# Side-chain changes in a minibinder for antibiotic biosynthesis monooxygenase

The target is antibiotic biosynthesis monooxygenase from Aliiruegeria.

Target sequence: MKPPVYSLVDFKVRTEKLGYARRRMRKAEQFARSKPGVLQFHFLQDHADPTVFTGYGIFASNDDLDSYRSSMQEMSENDSEFNDMLDPKLPMSVRVLDRI

Starting binder: SGNMSPAKQKEYVEDNLAYVEDAIAMFASIMKDKEAAGLEDSPPYKFAKKMYEAHVKVKKQLAAAKTDKERVKLLLAAFKEFDKILADYKKAVQ

Structure prediction before any mutation:
Amino acid sequence: MKPPVYSLVDFKVRTEKLGYARRRMRKAEQFARSKPGVLQFHFLQDHADPTVFTGYGIFASNDDLDSYRSSMQEMSENDSEFNDMLDPKLPMSVRVLDRI
Amino acid sequence: SGNMSPAKQKEYVEDNLAYVEDAIAMFASIMKDKEAAGLEDSPPYKFAKKMYEAHVKVKKQLAAAKTDKERVKLLLAAFKEFDKILADYKKAVQ
Repeated sequence: MKPPVYSLVDFKVRTEKLGYARRRMRKAEQFARSKPGVLQFHFLQDHADPTVFTGYGIFASNDDLDSYRSSMQEMSENDSEFNDMLDPKLPMSVRVLDRI
Repeated sequence: SGNMSPAKQKEYVEDNLAYVEDAIAMFASIMKDKEAAGLEDSPPYKFAKKMYEAHVKVKKQLAAAKTDKERVKLLLAAFKEFDKILADYKKAVQ
């Protein structure tokens, strides 16, 4: 049995989009939790800087992670409102992590 | 922006009032923790206090406003203020 795979996604939201971002990411969180092989998923907001968000996910396998990321990319690729909320001062970054 | 439909203005106001109310509670909690620790002179406390006061101010302005068009303008001005407070804090802790 393979150990689960962890993912961290960091991004920054334009300040004037914070209300939309919180609503949008709650929906994205619900979508993520509905996908096969997603063991846990949370969108989190930085404790002090409300413009910084982190997606924290735990997946049953790399295939499940890859399937999830493809689905999210398809959902967001042509979503102009989602793309407009992102602040390029902190480019979106993705880390795939293994448990030690 | 200034080209929002009335429906989009309403949605923008609702989304951001919810954020503002949550932020007031969050920054108040940070201030309370720092006060208990005797850290009222620290940059994190001063930042949290400025953010708290700015969010309380816009909440009061939103309550007094009569139209969603006016509320959108108030929110946009507040977000510029939040950006400045955040930028000042990041300089202080570098």

Binding has not been measured; every structure and outcome here is a computed prediction.

## Round 1

The template, meaning the best design so far, is the starting binder. Its Met26 grazes target His47, and its Leu75 makes no lasting target contact. Does M26F+L75I help, hurt or do neither?

Prediction: It hurts badly. The complex cannot be modelled with confidence, and either change could be responsible.

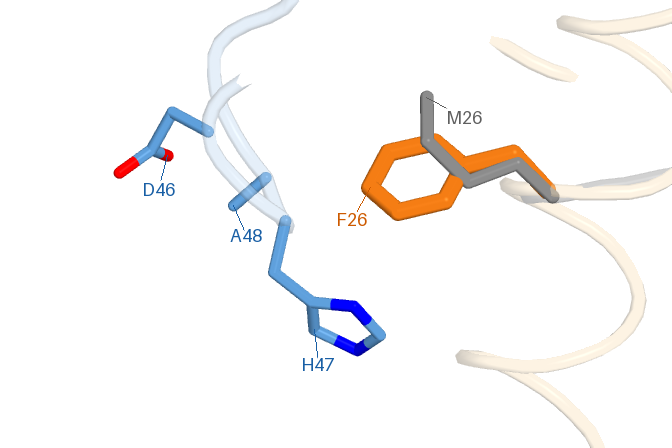
M26F is overlaid on the template's pose near target Asp46, His47 and Ala48, with the old side chain gray, the new one orange and target residues blue. These views use one predicted model apiece and draw its polar contacts as dashes; the description keeps to bonds found in a majority of the models.

## Round 2

Binder Asp33 and Tyr89 both lack steady target contacts. How is D33S+Y89H expected to compare with the template?

Prediction: Binding is likely comparable. Neither new residue engages the target, which may explain the tolerance. The template stays.

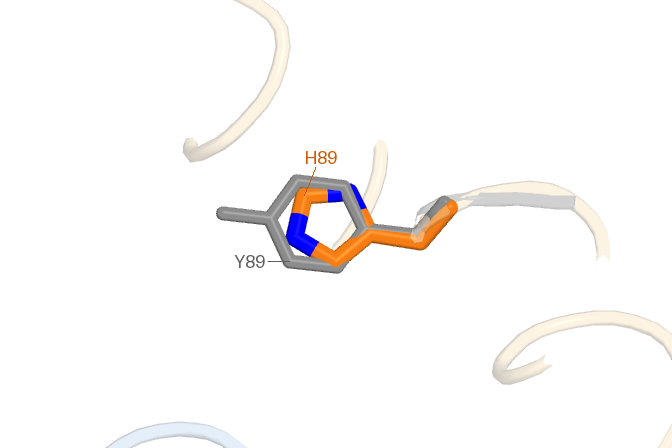
Y89H is shown with no target residue near enough to draw.

## Round 3

Binder Asn16 hydrogen-bonds to the backbone of target Gly19, while Phe79 rests against target Thr15 and Glu16. What would N16T+F79Y do to binding?

Prediction: It would probably weaken sharply, and no reliable pose emerges. The shorter threonine may not reach the backbone, or tyrosine's hydroxyl may fit poorly.

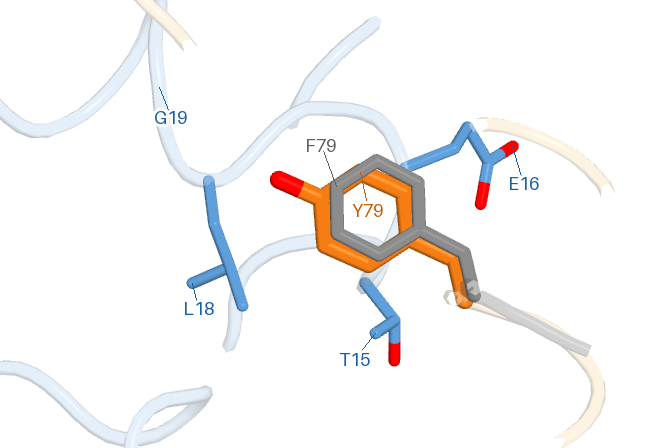
F79Y is overlaid on the template's pose beside target Thr15, Glu16, Leu18 and Gly19.

## Round 4

Binder Glu11 packs and forms a salt bridge with target Arg23, though it lies near the like-charged target Glu81. Binder Tyr19 touches target Leu18, Arg22 and Pro50. How would you rate E11I+Y19I?

Prediction: It hurts greatly, leaving the binder's placement uncertain. Losing the charge pair, the broad ring or both is a plausible cause.

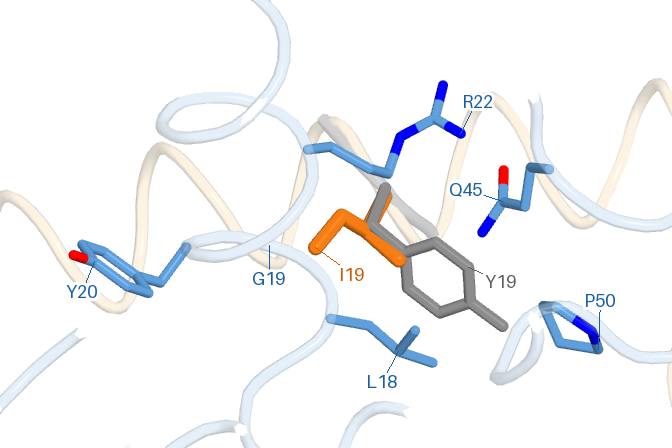
Y19I is overlaid on the template's pose near target Leu18, Arg22 and Pro50.

## Round 5

Binder Pro43, in helix 2, and Ala78, in helix 3, make no stable target contact. What is the expected outcome of P43D+A78F?

Prediction: Binding is likely improved, and this becomes the template. Neither new residue settles against the target, but binder Phe82 gains target Leu18, Pro50 and Thr51. Packing is lost between binder Asp22 and target Arg22, and between binder Phe47 and target Ala48. The benefit may come indirectly from shifted helices.

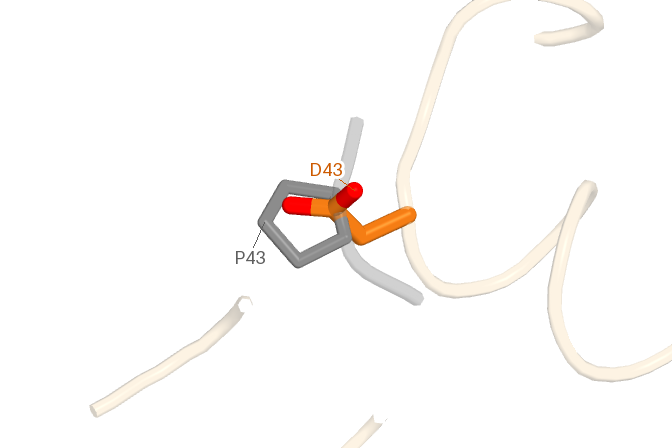
P43D is shown with no target residue within drawing range.

## Round 6

Binder Met26 now brushes target Gln45, and Leu39, in a binder loop, has no steady target partner. Suppose M26F+L39E is introduced: what happens to binding?

Prediction: It would likely improve, and both changes enter the template. Phe26 lies against target Gln45 and His47, where a flat ring may fit better than flexible methionine; Glu39 finds no partner. Binder Ala18 and Asp22 pack against target Arg22 in place of Tyr19, and binder Phe27 reaches target Pro50. Round 1's setback thus probably reflects L75I or the earlier template.

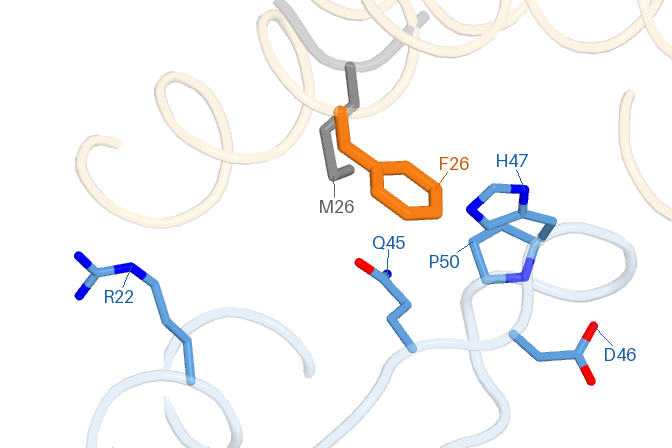
M26F is shown near target Gln45, His47 and Pro50.

## Round 7

Binder Phe79 now covers target Thr15, Glu16 and Leu18, and Leu86 leans on target Asp49. Is F79H+L86I helpful, harmful or neutral?

Prediction: It is very harmful, with no dependable pose. Histidine is smaller and more polar than phenylalanine, and isoleucine branches closer to the backbone; either could spoil helix 3's fit.

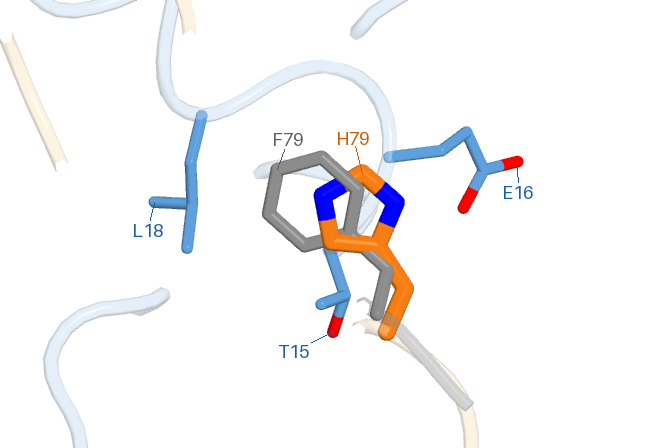
F79H is shown beside target Thr15, Glu16 and Leu18.

## Round 8

Binder Tyr12 hydrogen-bonds to the backbone of target Glu16, and Phe26 contacts target Gln45 and His47. How should Y12F+F26L fare against the template?

Prediction: Binding is likely much impaired. Lacking the hydroxyl, Phe12 only skims Glu16, and Leu26 holds no target contact. Binder Phe79 also loses target Leu18, and binder Tyr89 loses target Ala48. Both the hydroxyl and the ring at 26 may matter.

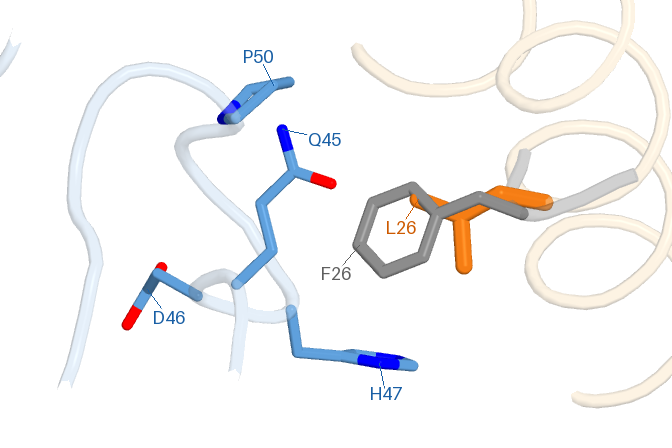
F26L is shown near target Gln45, His47 and Pro50.

## Round 9

Binder Phe79 meets target Thr15, Glu16 and Leu18, while Asp83 packs and hydrogen-bonds with Thr15. If F79I+D83E is introduced, how would binding respond?

Prediction: It would probably weaken a great deal. Ile79 no longer reaches Leu18. The longer Glu83 keeps its hold on Thr15 but brings negative charge near Glu16. Binder Tyr19 regains target Arg22, yet Asn16 loses its bond to target Gly19. Poorer packing and repulsion may both contribute.

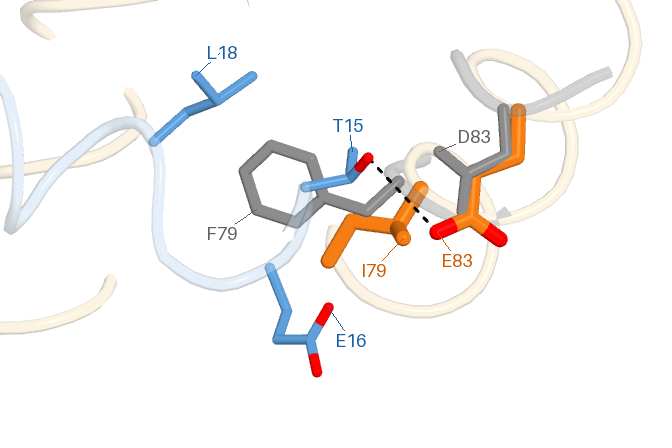
F79I+D83E is shown beside target Thr15, Glu16 and Leu18.

## Round 10

Binder Ala7 has no regular target contact, and Phe79 sits against target Thr15, Glu16 and Leu18. Does A7E+F79Y help, hurt or do neither?

Prediction: It hurts. Tyr79 keeps the same neighbours and Glu7 gains none, so the contacts do not explain the decline.

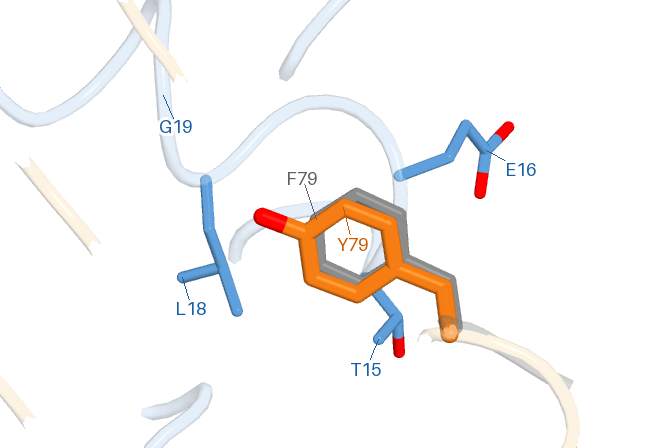
F79Y is shown near target Thr15, Glu16, Leu18 and Gly19.

## Round 11

Binder Lys8 lightly touches target Glu81, and Tyr19 rests on target Leu18. What binding outcome is expected for K8R+Y19F?

Prediction: Binding is likely far below the template's, and the pose becomes unreliable. Despite the conservative chemistry, the missing hydroxyl or arginine's bulkier tip may be disruptive.

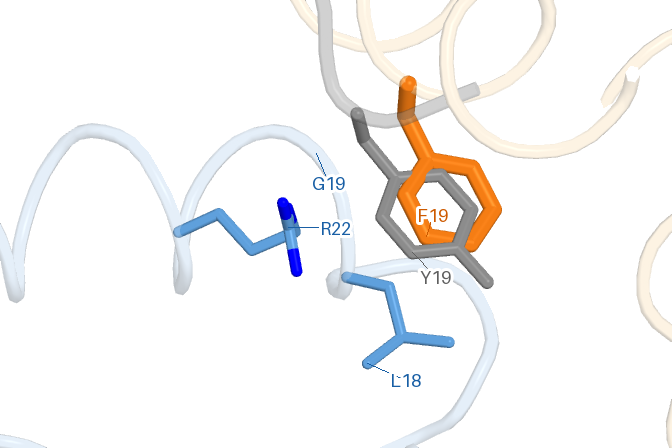
Y19F is shown beside target Leu18, Gly19 and Arg22.

## Round 12

Binder Ile30 contacts target His47, and Leu86 contacts target Asp49. Suppose I30Y+L86F is introduced: what happens to binding?

Prediction: It would probably weaken markedly. Both rings keep those partners, and binder Glu11 and Tyr19 gain packing on target Arg23 and Arg22, respectively. However, binder Ala18, Phe26 and Phe47 lose target Arg22, Gln45 and Pro50, respectively. The extra bulk may tilt the binder away from the target's loop.

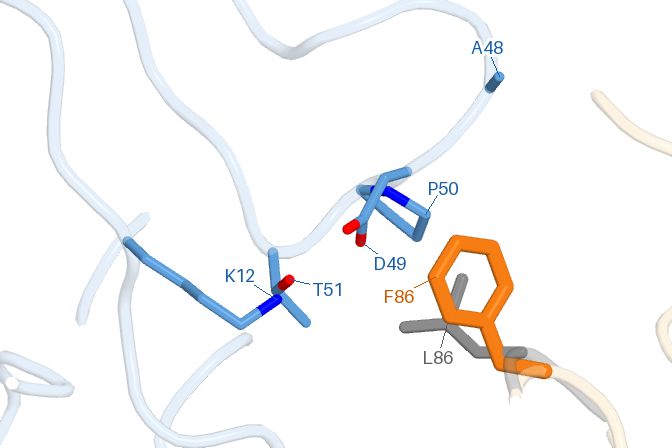
L86F is shown near target Ala48, Asp49 and Pro50.

## Round 13

Binder Ile30 lies against target His47, and Asp83 both packs and hydrogen-bonds with target Thr15. How would you rate I30L+D83S?

Prediction: It hurts severely. Leu30 slips off His47, and Ser83 keeps only the hydrogen bond. Binder Tyr19 picks up target Arg22, but binder Ala18, Phe26 and Phe27 lose target Arg22, Gln45 and Pro50, respectively. Shape seems to matter alongside chemistry at one or both sites.

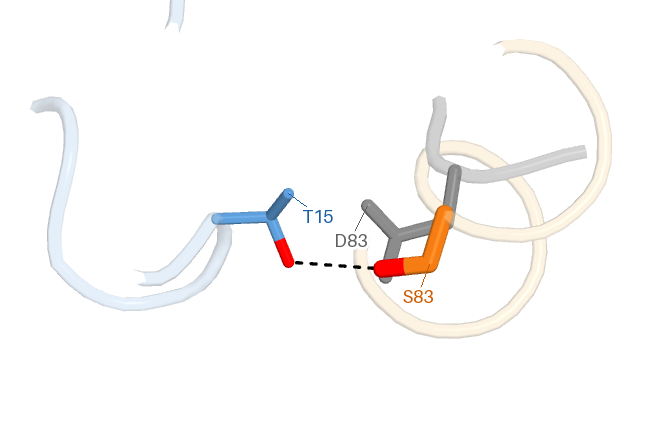
D83S is shown beside target Thr15.

## Round 14

Binder Tyr12 bonds to target Glu16's backbone, and Phe79 spans target Thr15, Glu16 and Leu18. How is Y12V+F79L expected to compare with the template?

Prediction: Binding is likely greatly impaired, with no trustworthy pose. Valine cannot supply the side-chain hydrogen bond, and leucine may cover too little of the same patch.

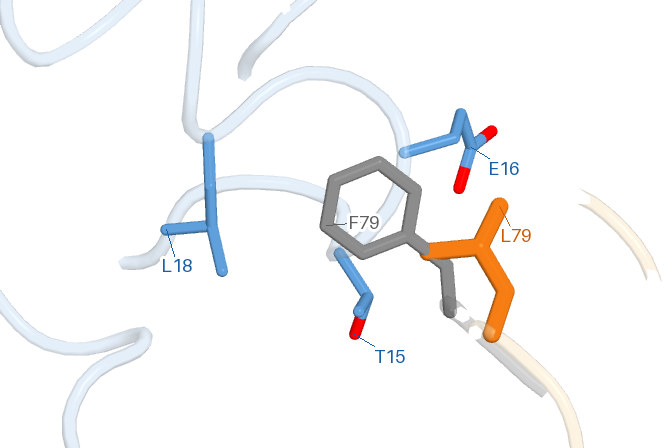
F79L is shown near target Thr15, Glu16 and Leu18.

## Round 15

Binder Ala54, in helix 2, has no lasting target contact, while Asp83 hydrogen-bonds to and packs against target Thr15. What would A54L+D83V do to binding?

Prediction: It would probably weaken drastically, and the binder cannot be placed confidently. Valine cannot reproduce the hydrogen bond, though Leu54 might also crowd the binder's own fold.

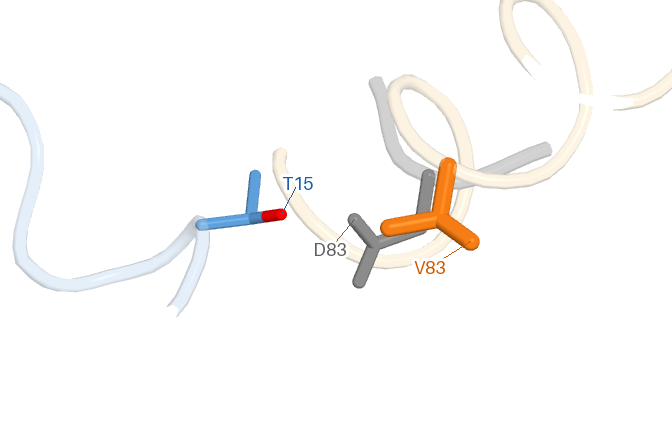
D83V is shown next to target Thr15.

## Round 16

Binder Ile24, in helix 1, lacks a steady target contact, and Tyr89 now rests on target Ala48. Is I24L+Y89H helpful, harmful or neutral?

Prediction: It helps and becomes the template. Leu24 gains no partner and His89 only grazes Ala48, so the contacts do not account for the gain. Y89H was part of a neutral pair in round 2, which hints at I24L, but the template differed then.

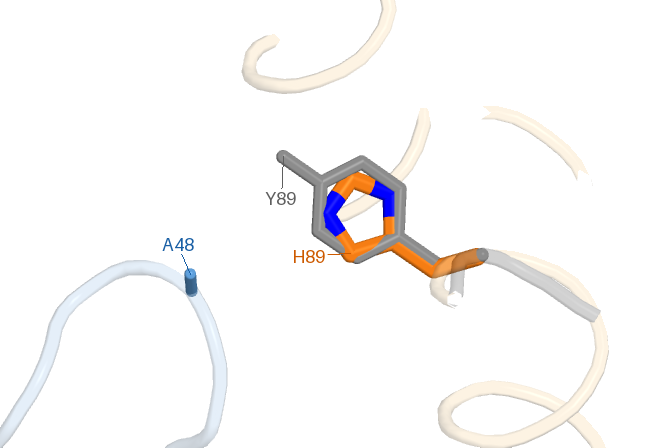
Y89H is shown beside target Ala48.

## What the predictions favor

The best design carries I24L+M26F+L39E+P43D+A78F+Y89H. It has a confidently modelled interface and is predicted to bind far better than the starting binder.

Final binder: SGNMSPAKQKEYVEDNLAYVEDALAFFASIMKDKEAAGEEDSDPYKFAKKMYEAHVKVKKQLAAAKTDKERVKLLLAFFKEFDKILADHKKAVQ

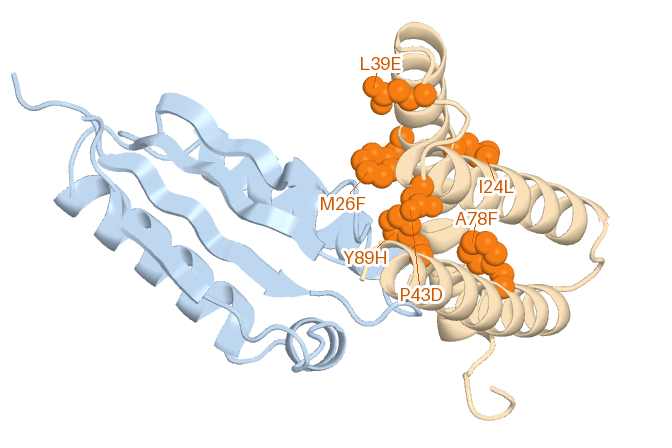
The final complex shows the target in pale blue, the binder in pale orange and the changed side chains as orange spheres.

Changes came in pairs, so individual preferences are inferences. Along binder helix 1, the predictions favor acidic Glu11, Asp15 and Asp22 facing target Arg22, Arg23 and Arg26. They also favor Tyr12 and Asn16 hydrogen-bonding to the target backbone at Glu16 and Gly19, and Tyr19 against target Leu18.

The target's stretch from Gln45 to Thr51 appears to suit closely fitted hydrophobic groups: rings at binder positions 26, 27, 47 and 82, isoleucine at 30 and leucine at 86. Binder Lys90 adds a salt bridge to target Asp49. Around target Thr15 and Leu18, the predictions favor binder Phe79 and Phe82, with Asp83 as a short hydrogen-bonding partner for Thr15.

They disfavor replacing Phe79 or Asp83, removing the hydroxyl at 12 or 19, shrinking Phe26, and enlarging 30 and 86 together. Binder positions with little or no target contact appear more open to change, though even there a benefit is not assured.